# A nanobody against an Arcobacteraceae antibiotic biosynthesis monooxygenase

This site on the monooxygenase posed a mixed chemical problem: a binder had to cover hydrophobic side chains while also accommodating nearby lysines, histidines and exposed backbone. All structures and binding effects described here were computed predictions, not measurements.

Target sequence: MHIVLRKFKVEKGFLKKLSEKFLNDSDIQKADGFIKMEFFSNEKKVDFDTGILKIYWESKDSFSKWKKSPDHVEGHKDNKGLPKEVVDITIESYEFVAERIKG

Starting nanobody: QVQLVESGGGLVQPGGRLRLSCAASGFIRRIAEIQWYRQSPGTERELVAAILIGDGDTDYGDSVKGRFTISRDNAKTTVYLEMNSLKPEDTATYYCSADTSFAYYWGRGTQVTVSS

Backbone model:
Amino acid sequence: MHIVLRKFKVEKGFLKKLSEKFLNDSDIQKADGFIKMEFFSNEKKVDFDTGILKIYWESKDSFSKWKKSPDHVEGHKDNKGLPKEVVDITIESYEFVAERIKG
Amino acid sequence: QVQLVESGGGLVQPGGRLRLSCAASGFIRRIAEIQWYRQSPGTERELVAAILIGDGDTDYGDSVKGRFTISRDNAKTTVYLEMNSLKPEDTATYYCSADTSFAYYWGRGTQVTVSS
């Protein structure tokens, strides 16, 4: 299981609008090997908020196939620009190793 | 917002080498991934290579695996495509793109022609 994390640093108060943008994307939820998408917030800092978009893929190949798809390549024809409220974005990928669930 | 400028294209013989560069400017800290695409007349754009800016993880199109290498500089403002063992079918306009999670930004492209 392949995990992709997008970490956002945003102006205070912007995380709700940011999460709505990603959770309304219908194309990715139809992609082969997409499992789920989760959004997390940390609003403890006084000058900015942090958000994490966590996307679960069955495999790295599933994520790669999505990136290569014509729908993904053409999906951003309406380029409204990068919101000024988004200060920084990083992306990292991980392989799932283990979990522990309440018994 | 984000501007991308490709360079390094040209005419090369089969089996030759080229190094393409993609210089990014503007809101570069908001770039999550940079990709190289290529397109020949009458075809759709196809992904050639991609690099995640945060951790440097890479991905390649099936037809270029083992021949092409994507990399970035330490400042993460320039991304390179090293193209080895070039074939006539690699002839295309090569485009750099930047994924900011909100929009893709595209360069104007650089021509690579592989011919005897």

Residues are numbered sequentially along each chain, without an antibody numbering scheme. Every mutation was in the nanobody, and each mutant was compared with the template, the best design up to that point.

## CDR1 and CDR2 along the target's strands and helices

The first mutant had alanine in place of Arg30, a CDR1 residue that lay against the target's Leu82, Val86 and Ile89 and hydrogen-bonded to the Val86 backbone. Predicted binding was about the same, and the template stood. Alanine still touched Leu82 and Ile89, while the binder's Phe27 reached Leu82 and Val87, perhaps compensating for the lost bond.

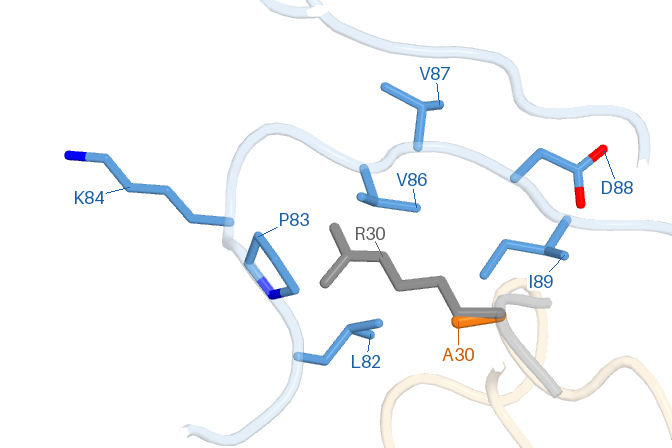
Alanine in place of Arg30 near target Leu82, Val86 and Ile89, with the old side chain gray, the new one orange and target residues blue. Throughout, dashed lines are the polar contacts of just the one model drawn; the description keeps to bonds found in a majority of the models.

Next came methionine in place of Asp59, which in CDR2 made a hydrogen bond to the target's Ser64 and a salt bridge with Lys67. This mutant underperformed in silico. It could not be placed reliably, though losing a carboxylate beside a lysine was a plausible cause.

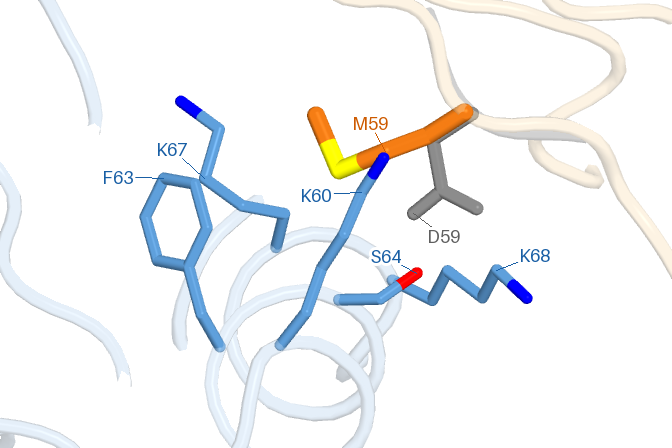
Methionine in place of Asp59, near target Ser64, Lys67 and Lys68.

A double mutant combined leucine in place of Arg30, on the Leu82 patch, with isoleucine in place of Leu52, which rested on the target's Ile91. The modelled interaction held level. Leu30 spread across the patch and Ile52 still met Ile91, but the binder's Asp57 lost its hydrogen bond to the target's Ser93. Neither mutation was retained.

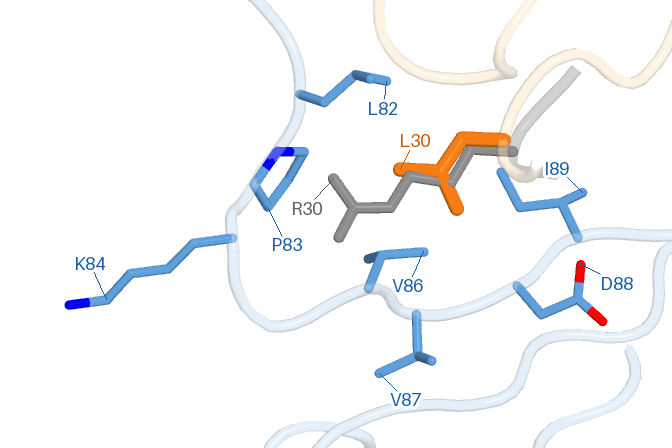
Leucine in place of Arg30, near target Leu82, Val86, Val87 and Ile89.

Lysine in place of Arg30 altered the same contact with Leu82, Val86 and Ile89. There was no appreciable predicted gain or loss. Lysine preserved the charge and the bond to the Val86 backbone, which may explain the tie.

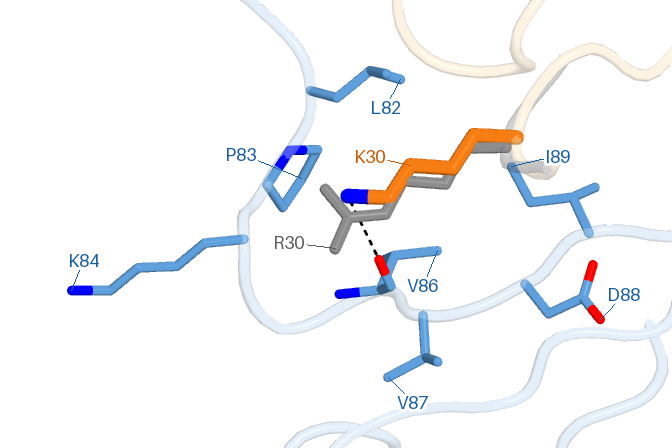
Lysine in place of Arg30, near target Leu82, Val86 and Ile89.

Methionine in place of Glu33 changed a CDR1 residue that formed a salt bridge with the target's Lys67. The mutant matched the template in silico and was set aside. Met33 and the binder's Leu47 both lay against Lys67, suggesting that nonpolar contact could substitute for this charge pair.

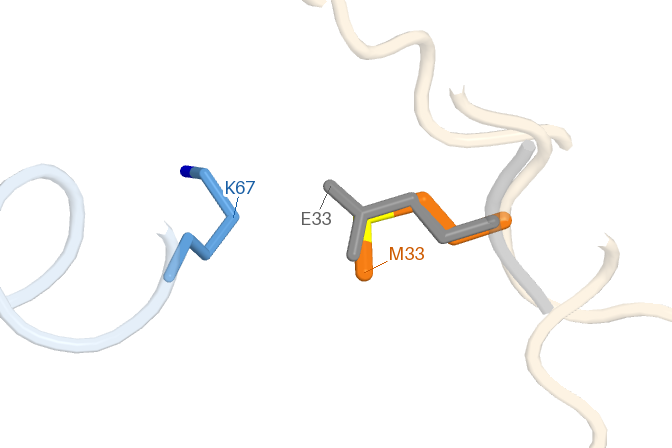
Methionine in place of Glu33, beside target Lys67.

Tyrosine in place of Leu52 put an aromatic ring where leucine had covered the target's Ile91. The mutation was predicted to impair binding. No dependable pose emerged; since isoleucine had been tolerated in the double mutant, the ring may have been too large.

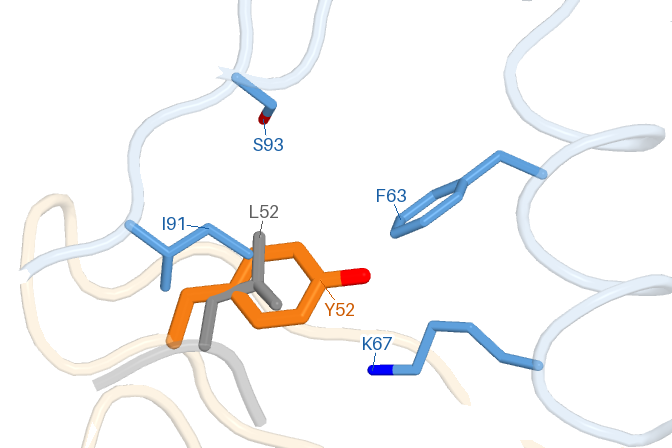
Tyrosine in place of Leu52, near target Phe63, Lys67, Ile91 and Ser93.

## CDR3 and the neighboring loops

In CDR3, histidine was tried in place of Ser101, which hydrogen-bonded to the target's Arg6 and sat against Phe8 and Phe22. The modelled interaction got weaker. The mutant's pose was uncertain, but a space that suited serine may have had no room for an imidazole.

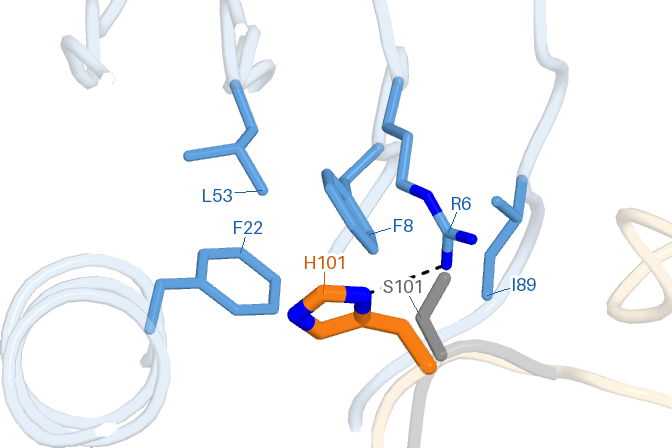
Histidine in place of Ser101, near target Arg6, Phe8 and Phe22.

Another mutant paired glycine in place of Ala32, which touched the target's Ile91, with tyrosine in place of Gln35, which had no steady partner. It outperformed the template in silico and replaced it. Gly32 only grazed Ile91, while Tyr35 lay against the target's His72. The new ring contact was a plausible source of the gain, but neither mutation was tested alone.

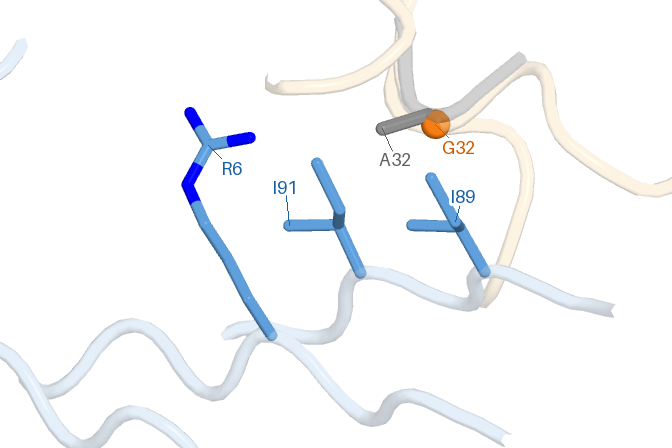
Glycine in place of Ala32, near target Arg6, Ile89 and Ile91.

Serine in place of Ala103 changed a CDR3 residue that skimmed the target's loop from Asn79 to Gly81. Predicted binding hardly moved, so alanine stayed. Serine also just brushed the loop, and its hydroxyl apparently found no steady partner.

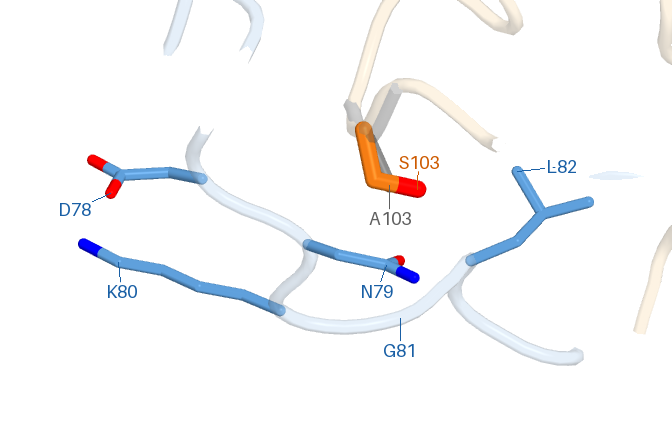
Serine in place of Ala103, beside the target loop from Asp78 to Leu82.

## Contacts around the target's helices

Glutamate in place of Asp59 lengthened the acid that engaged the target's Ser64 and Lys67. This was predicted to destabilize the complex. Glu59 kept the hydrogen bond and salt bridge and even paired with Lys68, so the contacts did not explain the loss. Together with the methionine result, it suggested that both charge and short reach mattered.

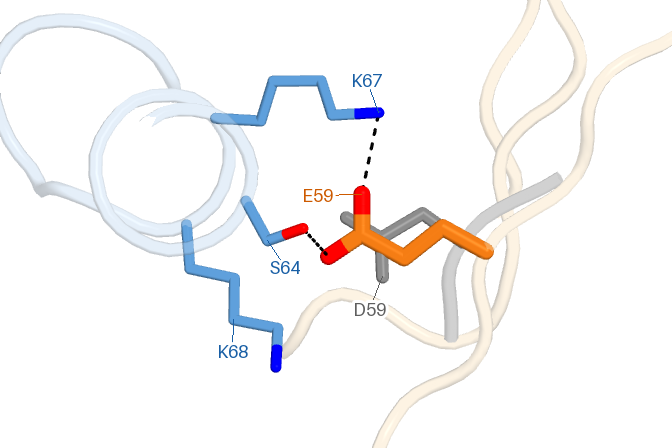
Glutamate in place of Asp59, near target Ser64, Lys67 and Lys68.

Leucine was then tried in place of Ile53, a CDR2 residue without a steady target contact. The result was a predicted gain, and this mutant became the template. Leu53 made only glancing contact with the target's Ile91, but the binder's Leu52 now reached Glu92 and the backbone of its Tyr104 bonded to Asn79. The benefit was probably indirect, perhaps through loop shape.

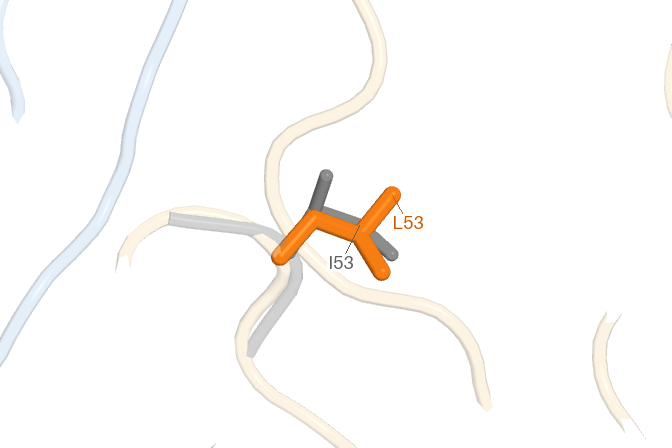
Leucine in place of Ile53, with no target residue close enough to be drawn.

Phenylalanine in place of Tyr104 removed the hydroxyl from a CDR3 residue that lay against the target's His72 and His76 and hydrogen-bonded to His72 and, through its backbone, Asn79. The mutant underperformed in silico. The ring still met both histidines, but the hydrogen bonds were gone, implying that ring contact alone was a poor substitute.

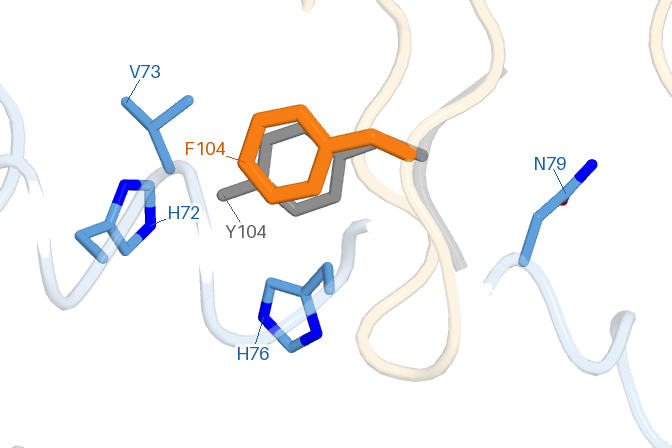
Phenylalanine in place of Tyr104, near target His72, His76 and Asn79.

## The Leu82 patch and the CDR1 contacts

Alanine in place of Arg30 was tested on the current template, where arginine touched the target's Leu82, Val86, Val87 and Ile89 and bonded to the Val86 backbone. It was predicted to improve binding and was carried forward. Ala30 kept Leu82 and Ile89, the binder's Phe27 settled onto Val86 and Val87, and its Phe102 reached Phe14. The smaller residue may have made room for Phe27. Because this mutation had earlier been neutral, its value seemed to depend on the surrounding sequence.

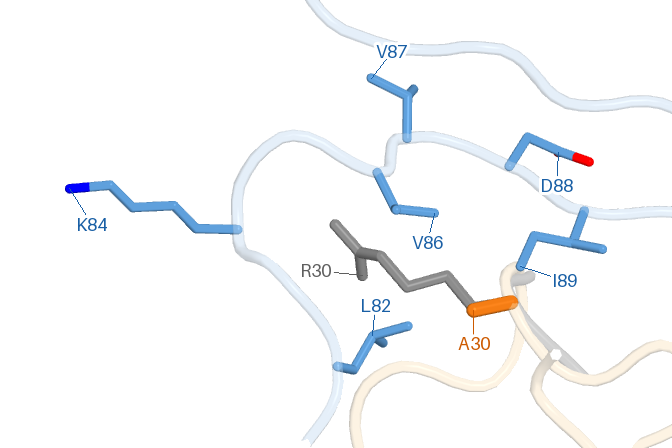
Alanine in place of Arg30, near target Leu82, Val86, Val87 and Ile89.

A double reversion put arginine in place of Ala30, which touched Leu82 and Ile89, and glutamine in place of Tyr35, which lay against and hydrogen-bonded to the target's His72. The modelled interaction weakened. Arg30 bonded to the target backbone, but Phe27 left both valines, and Gln35 merely grazed His76. Either mutation could have contributed.

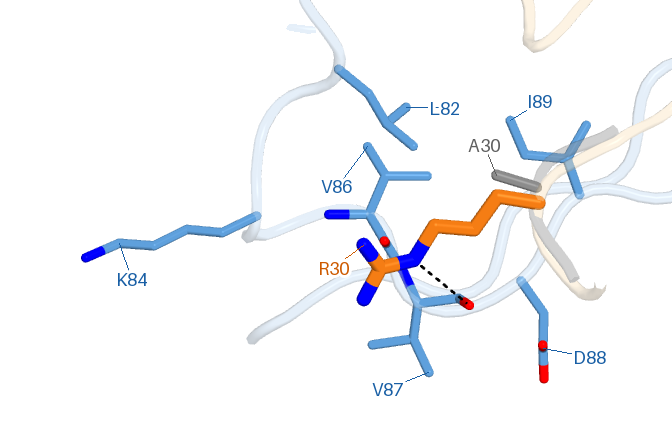
Arginine in place of Ala30, near target Leu82, Val86, Val87 and Ile89.

Arginine in place of Thr100 enlarged a CDR3 residue that lightly touched the target's Leu82 and Ile89. A large predicted loss followed. Arg100 lay on Leu82 and bonded to the Val86 backbone, while the binder's Phe27 and Ala30 both lost Leu82. The long, charged side chain probably crowded CDR1 off the patch.

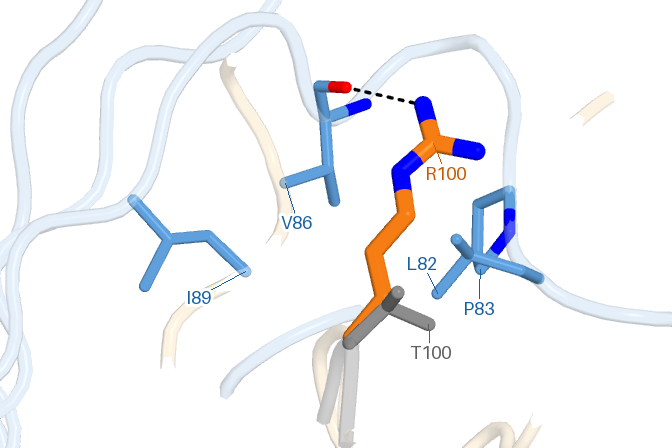
Arginine in place of Thr100, near target Leu82, Pro83, Val86 and Ile89.

Tryptophan in place of Glu33 replaced the salt-bridge partner of the target's Lys67. This was predicted to destabilize the complex severely. Trp33 met the target's Phe63, but the backbone hydrogen bonds from the binder's Arg29 to Ile89 and from its Gly54 to Ile91 disappeared. Since methionine had been tolerated earlier, bulk was a likelier cause than lost charge.

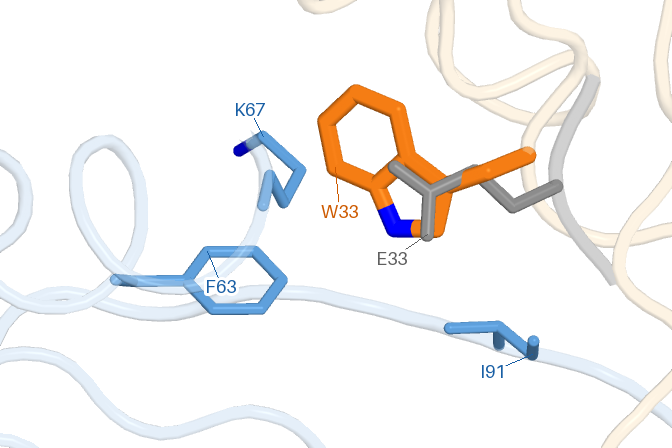
Tryptophan in place of Glu33, near target Phe63, Lys67 and Ile91.

## What the target wants from a binder

The best design carried Ala30, Gly32, Tyr35 and Leu53. It far outperformed the starting nanobody in silico, although its interface was predicted with only moderate confidence.

Final nanobody: QVQLVESGGGLVQPGGRLRLSCAASGFIRAIGEIYWYRQSPGTERELVAAILLGDGDTDYGDSVKGRFTISRDNAKTTVYLEMNSLKPEDTATYYCSADTSFAYYWGRGTQVTVSS

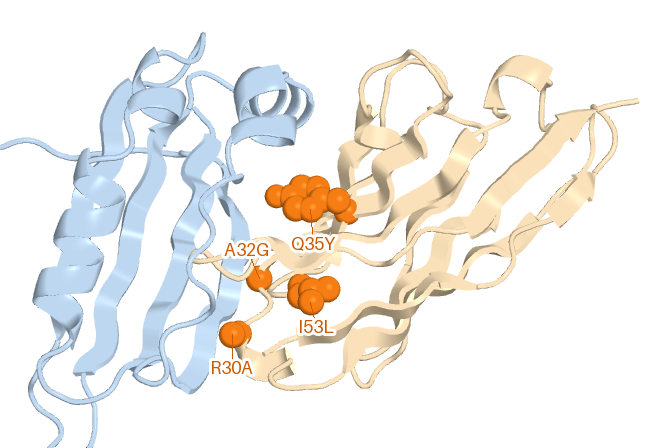
The final complex, with the target pale blue, the binder pale orange and side chains that differ from the start as orange spheres.

The predictions favored nonpolar cover for the target's Leu82, Val86, Val87 and Ile89, supplied by the binder's Phe27 and a small residue at position 30. The binder's Phe102, never mutated, sat among the target's Phe8, Phe14 and Leu18, next to a small, polar Ser101 and the salt bridge from Asp99 to the target's Arg6.

Along the target's helices, the predictions favored a short acid at binder position 59 for Ser64 and Lys67, a slender side chain at 33, and tyrosine at 104 for His72 and His76. Tyr35 also met His72, although its benefit was seen only together with Gly32. Near the target's Ile91, leucines suited binder positions 52 and 53.

The changes to avoid were added bulk at binder positions 33, 52, 100 and 101, a longer or uncharged residue at 59, and removal of the Tyr104 hydroxyl. A new side-chain contact was a poor trade when it came with the loss of hydrophobic cover or of backbone pairing with the target's Ile89 and Ile91.